Mutations in a nanobody facing a HEAT repeat domain-containing protein

An arginine projecting from a helix, with leucine and methionine side chains nearby, marked the site on the target, a HEAT repeat domain-containing protein. Arginine offers a partner both a hydrocarbon stem to lean on and a charged tip to pair with.

Target sequence: MAREVEGVPRAVKDLVRALFGDDVDVRKRAADVARRITEAEPAPLERYADELAGLLAELPVEESRTRWHLGLVVPRVATTREQRLRAARLMMTLADDPSNVVRCSAVEGMGLLALVEPSLRDAAEEMVERFLREGTLANKNRARHVGQMLRKRDRGSEGAK

Starting nanobody: QVQLQESGGGLVQPGGSLRLSCAASGFLLLLYWMSWVRQAPEKGLEWVSTINTDGDTTYYKDSVKGRFTVSRDNAKNTLYLQMNSLKPEDAAQYYCARVRSIYRPMDISYLSLRGQGTQVTVSS

The two are predicted to dock like this:
């Protein structure tokens, strides 16, 4: 395992370097690793939130696997309102991507953002409803899961009274 | 509840100016491309202008180009249409709308109208 250096493991720095390199296959694998890391714990990558959002915004549409992975990473590492709103705008763009898996990241990423940014709830619910109505089977399944996640948050908030 | 409220219409002489506002509530305007459309008596809806999320890309119907300017203030959740050199043919009920497809930003069938509009009347 990488050692921590000032709160950023060397392995994380190497991962970020690979994401911004010129080799498409290396970038794809690095994005997959970043997705797995942030699923468990987003903190190591949170300081790169702006750079990762910029990368996702600039990646060519044909790098669909990398865009799929970063479509989950970017919402997870957004810690400020400005970062979350930028991430949400990226999810709105990804929701119209020709790639099925990228559209799945769009609806899941928007749902994750709405859990911590209440002003995004309408956009998340609208995307869920759109995907349930018009999506592929995979889009519908992901949207159903996201809808359940949002409703679970509502029950938790109600119970906190 | 998602709402759009248009305002700023009124009576103006030919050659005059008006500034329309569209206040959004219940959702974040910054997530959406937005359009202005208008409807004159006994006519269908007519697309006027479209603006992307950041406001750095704008589109105009040819007959208003150079006279109308669409803009947005995402911090205020508000869309604007500055209308200069108004002509009698510009008289209409004006609506703002959310764009449902960024691939067809000028197609009225892909717009979501939510407000009652604001009336612009041009007369001598």

All structures and binding effects described here were computed, and would need confirming by experiment.

At the outset this arginine, Arg89, lay against the binder's CDR1 residues Leu30 and Leu31 and formed a salt bridge with Asp54 of CDR2. In CDR3, Arg98 paired with target Asp122 and Glu126, while Tyr103 hydrogen-bonded to the backbone of target Asp96. This nanobody stood as the best design so far when comparisons began.

1. According to the model, G26A with F27R likely diminished binding. In CDR1, Gly26 had grazed target Asp122 and Phe27 had rested against it. Arginine might have paired with that aspartate, but the candidate could not be placed reliably on the target. Either the lost ring or the lost flexibility of glycine may have mattered.

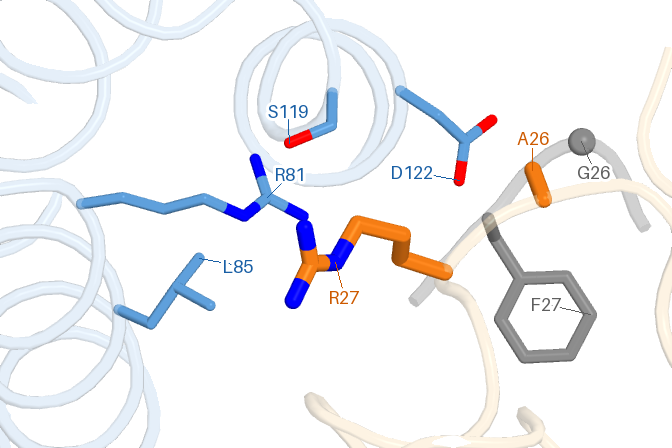
G26A and F27R on the earlier design's pose, with old side chains gray, new ones orange, and target Arg81, Leu85, Ser119 and Asp122 blue. Each close-up shows one of several predicted models, with close polar atoms joined by dashes; the discussion ignores those that don't recur across predictions.

2. In silico, L28T with L31S was expected to lower affinity. Binder Leu28 had touched target Ser119 and Leu120, and binder Leu31 had nestled among target Ala88, Arg89, Met92 and Leu120. No dependable pose emerged, but smaller, polar side chains would plausibly cover this largely nonpolar patch less well.

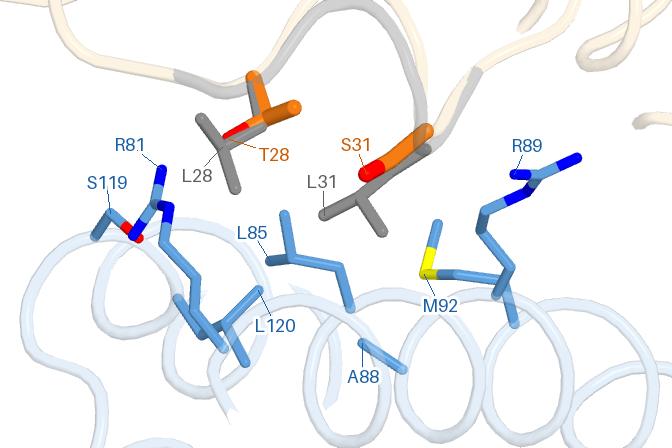
L28T and L31S on the earlier pose, near target Ala88, Arg89, Met92, Ser119 and Leu120.

3. Built from the starting nanobody, the L28D and Y32D candidate was predicted to be the weaker binder. Besides replacing Leu28, it removed a CDR1 tyrosine that had leaned on target Met92 and hydrogen-bonded to target Glu126. The new contacts were uncertain. Repulsion between binder Asp32 and that glutamate was one possible cause, although neither mutation was tested alone.

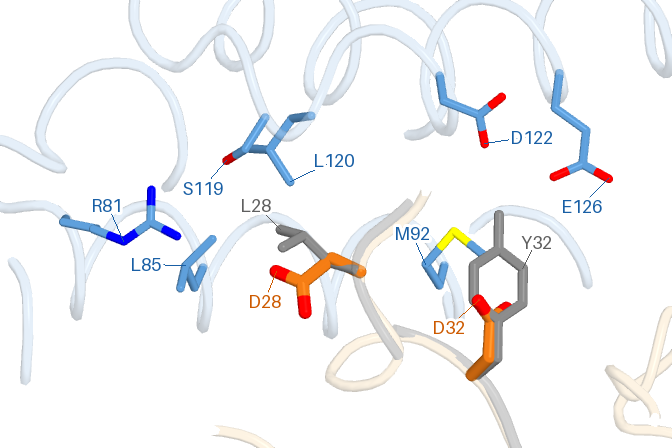
L28D and Y32D on the earlier pose, near target Arg81, Met92, Ser119 and Glu126.

4. The L30Y and D54Y candidate showed poorer predicted binding. Both original residues had engaged target Arg89, the leucine by packing and the aspartate by charge. Tyrosine could not preserve the salt bridge, and the bulkier rings may have been hard to accommodate, though their placement remained unresolved.

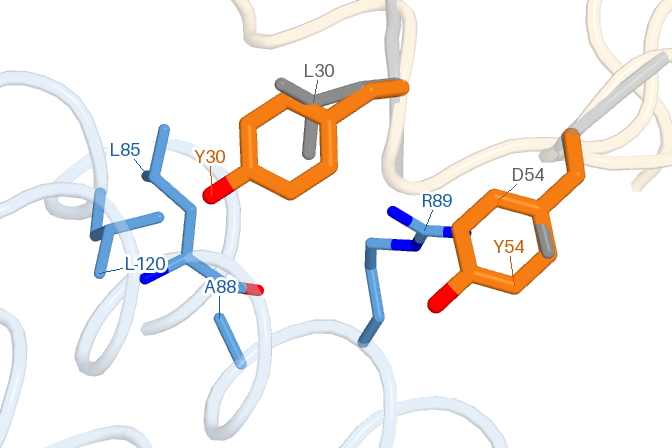
L30Y and D54Y on the earlier pose, near target Leu85, Ala88, Arg89 and Leu120.

5. With F27Y and L30I, the modelled interface was likely worse than that of the best design so far, still the starting nanobody. The mutations added a hydroxyl to the ring beside target Asp122 and moved a branch point beside target Arg89. Without a trustworthy pose, the contacts did not explain the cost of such conservative changes.

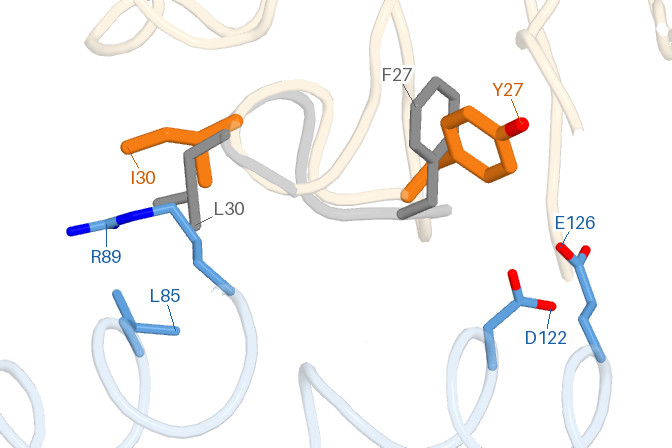
F27Y and L30I, with target Leu85, Arg89, Asp122 and Glu126.

6. From what the model indicated, Y32W with T53Q likely enhanced binding greatly, and the candidate became the best design so far. Binder Trp32 still met target Met92, and packed against target Glu126 where tyrosine had made a hydrogen bond. In CDR2, Thr53 had scarcely reached target Arg89, whereas the longer Gln53 lay against it and hydrogen-bonded to its backbone. Backbone hydrogen bonds also appeared between binder Leu30 and target Arg89, and between binder Arg100 and target Arg130, although Arg100 drew near the like charge of target Arg133. Glutamine's reach offered a plausible explanation, but the gain belonged to the pair.

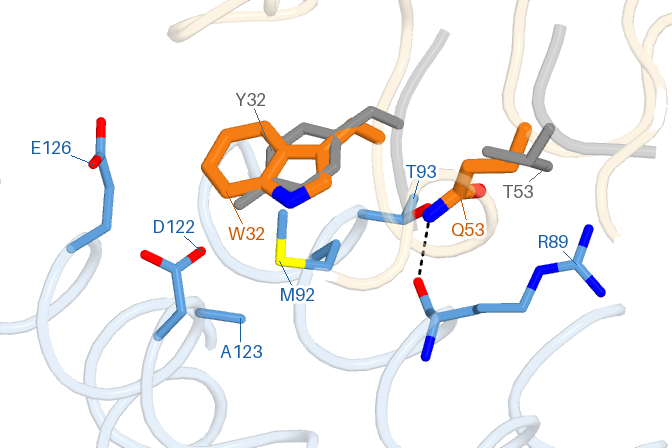
Y32W and T53Q, with target Arg89, Met92, Thr93 and Glu126.

7. In silico, L31I with W32Y was expected to raise affinity, and both were carried forward. Binder Ile31 kept leucine's contacts with target Arg89 and Leu120 but gave up Ala88 and Met92. The restored Tyr32 lay against target Met92 and Ala123, where tryptophan had met Met92 and Glu126. Elsewhere, binder Val2, Leu28 and Ser112 gained contacts with target Asp122, Leu85 and Glu126 respectively, while binder Ile102 left target Thr93. The nanobody seemed to have settled differently, and evidently did not need tryptophan to outrank the start.

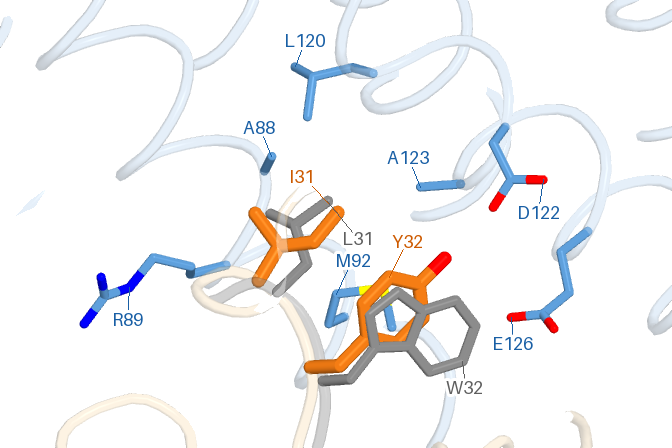
L31I and W32Y, with target Arg89, Met92, Leu120 and Ala123.

8. The Q53Y and R98Y candidate, built from that design, was computed to be much the weaker binder. It surrendered the glutamine's hydrogen bond to the backbone of target Arg89 and the arginine's salt bridges with target Asp122 and Glu126. No reliable arrangement was found, and neutral, rigid rings were presumably poor substitutes for these flexible polar side chains.

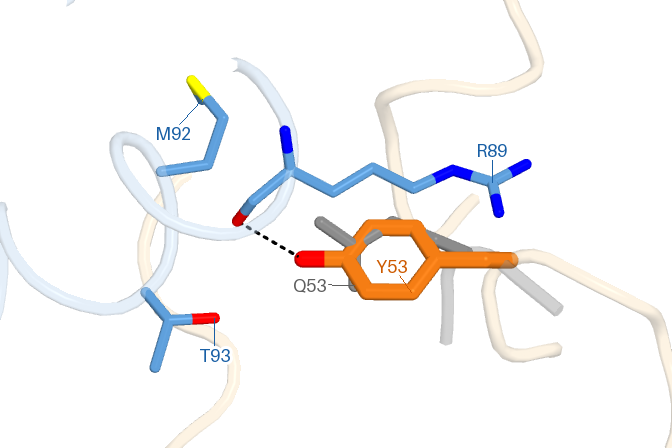
Q53Y, with target Arg89, Met92 and Thr93.

9. The R100E and Y103L candidate showed far poorer predicted binding. In CDR3, Arg100 had engaged target Arg130 and formed a salt bridge with target Glu134, while Tyr103 had rested on target Asp96. The new geometry was uncertain, but reversing the charge beside Glu134 could have turned attraction into repulsion.

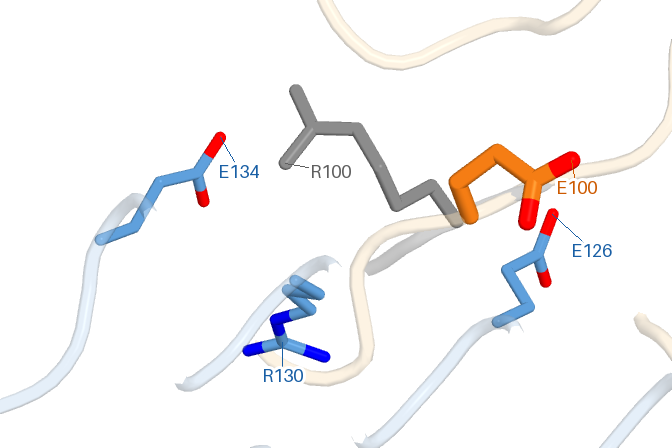
R100E on the earlier pose, near target Glu126, Arg130 and Glu134.

10. With L30W and Y103H, the modelled interface was likely far worse than that of the best design so far. There, binder Leu30 had packed against target Leu85, and binder Tyr103 against target Asp96. Tryptophan may have been too large for the leucine's place, but no convincing pose was available, and the histidine's share was unknown.

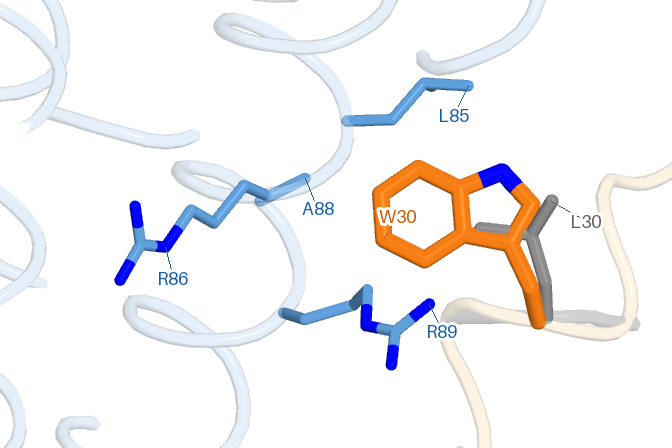
L30W on the earlier pose, near target Leu85, Arg86, Ala88 and Arg89.

11. By the model's account, I102G with Y103R likely diminished binding sharply. Binder Ile102 had held target Asp96 through packing and a backbone hydrogen bond, whereas glycine hardly touched it. Binder Arg103 packed against Asp96 and made a backbone hydrogen bond to it, but brought positive charge close to target Arg130. Binder Val2 also lost target Asp122. A looser loop and charge repulsion may both have contributed.

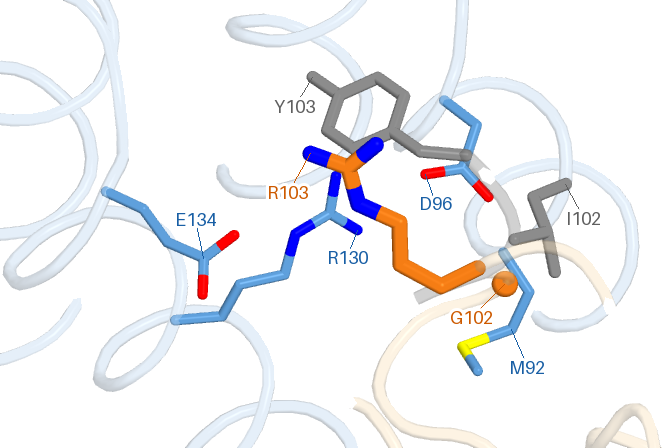
I102G and Y103R, with the old binder laid onto the new pose, near target Met92, Asp96, Arg130 and Glu134.

12. In silico, L30G with S101K was expected to lower affinity greatly. Binder Gly30 lost the leucine's packing on target Leu85 and only brushed target Arg89. In CDR3, Lys101 traded serine's hydrogen bond to target Asp96 for a salt bridge with target Glu134, while lying against the like-charged target Arg130. The new ion pair apparently could not offset these costs.

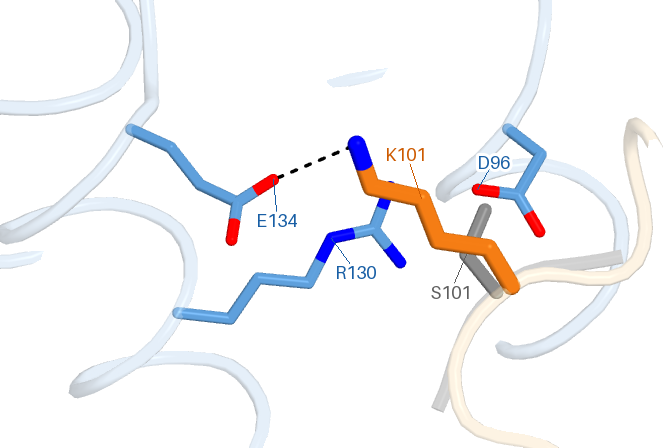
S101K, with target Asp96, Arg130 and Glu134.

13. Made from the best design so far, the I31L and I102R candidate was predicted to bind more weakly. Binder Leu31 regained target Ala88. Binder Arg102 kept the hold on target Asp96, adding packing on Met92 and a hydrogen bond to Thr93, and binder Phe27 met target Asp122. However, binder Leu28 and Leu30 both left target Leu85, and binder Tyr32 left target Ala123. The lost nonpolar packing in CDR1 may have outweighed the gains.

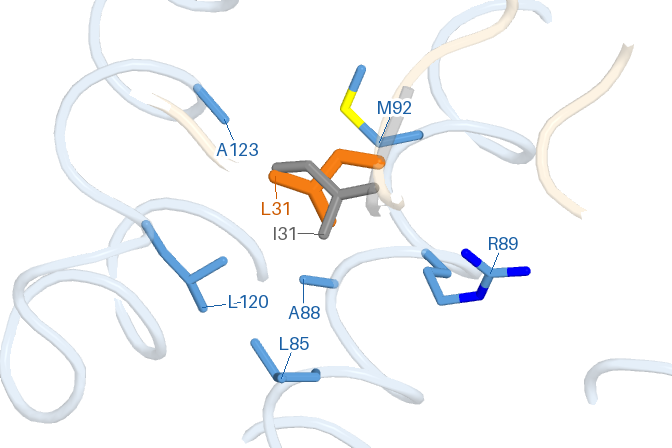
I31L, with target Leu85, Ala88, Arg89 and Leu120.

14. The L30F and S101T candidate showed much poorer computed binding. It put a ring where leucine had met target Leu85, and added a methyl group to the serine that had bonded to target Asp96. Crowding at either position was conceivable, but the complex was too uncertain to show it.

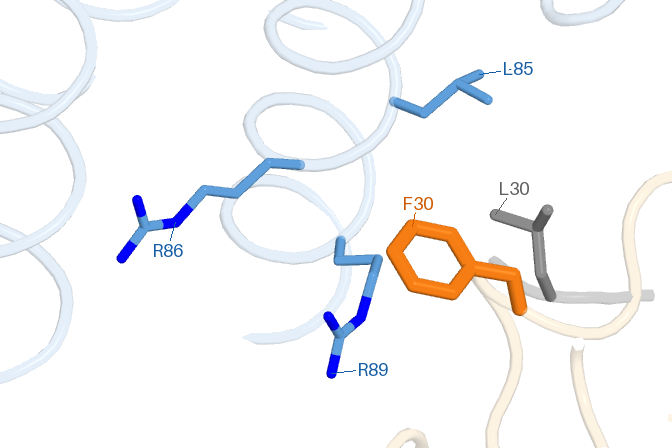
L30F, with target Leu85, Arg86 and Arg89.

15. With L30I and R98S, the predicted interface was likely far worse than that of the best design so far. Binder Ile30 lost target Leu85 and merely skimmed target Arg89. Binder Ser98, short and neutral, barely reached target Glu126, where arginine had bridged both it and Asp122. Binder Arg100 also lost its salt bridge to target Glu134, suggesting that this acidic stretch had been left short of positive partners.

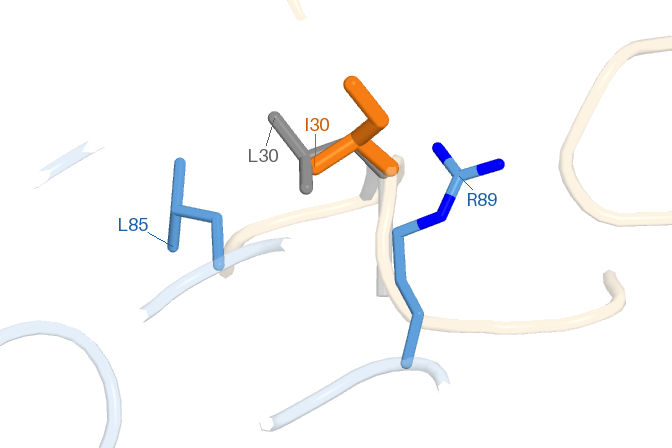
L30I, with target Leu85 and Arg89.

16. According to the model, L28D with Y103L likely enhanced binding, and both were kept. Binder Leu28 had touched target Leu85 and Ser119. Aspartate retained the former, hydrogen-bonded to the latter and formed a salt bridge with target Arg81. Binder Leu103 rested on target Asp96 as tyrosine had. Elsewhere, binder Arg100 packed against target Glu126, framework Arg114 paired with that glutamate, and binder Ile102 regained target Thr93, while binder Tyr32 and Arg100 lost target Ala123 and Glu134 respectively. Both mutations had appeared in lower-ranked candidates, which cast suspicion on their earlier partners, Y32D and R100E, without proving the case.

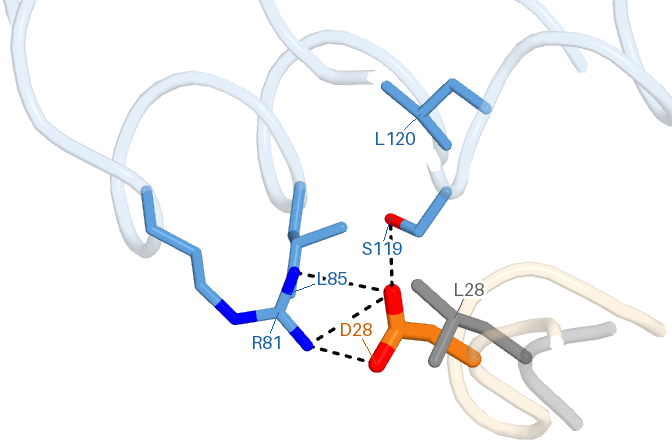
L28D, with target Arg81, Leu85, Ser119 and Leu120.

This last candidate was the best overall. Carrying L28D, L31I, T53Q and Y103L, it ranked far above the start, and its interface was predicted with moderate confidence.

Final sequence: QVQLQESGGGLVQPGGSLRLSCAASGFDLLIYWMSWVRQAPEKGLEWVSTINQDGDTTYYKDSVKGRFTVSRDNAKNTLYLQMNSLKPEDAAQYYCARVRSILRPMDISYLSLRGQGTQVTVSS

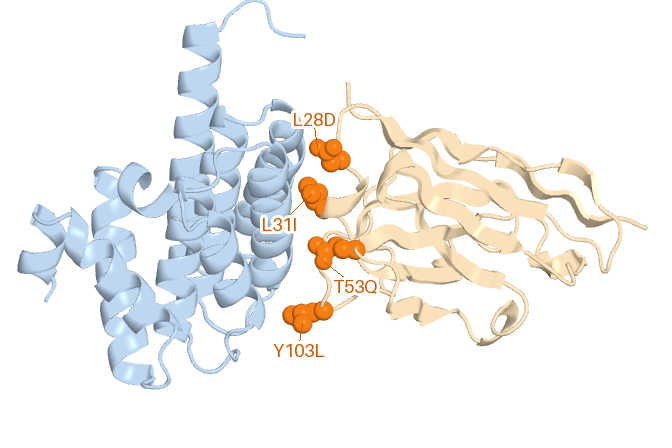
The final complex, with the target pale blue, the binder pale orange and side chains differing from the start as orange spheres.

The predictions favored a binder that surrounded target Arg89 with medium-sized aliphatic side chains, Leu30 and Ile31, a hydrogen-bonding Gln53 and an acidic Asp54. They also favored an aspartate at binder position 28 facing target Arg81, an aromatic ring at 32 on target Met92, and arginines at 98 and 100 along the stretch bearing target Asp122 and Glu126. Target Asp96 was best served by the binder's small, polar Ser101 and nonpolar packing from positions 102 and 103. Because mutations came in pairs, the features to avoid remained inferences: rings, glycine or even isoleucine at binder position 30, acids at 32 or 100, loss of charge at 54 or 98, and added positive charge at 101 to 103.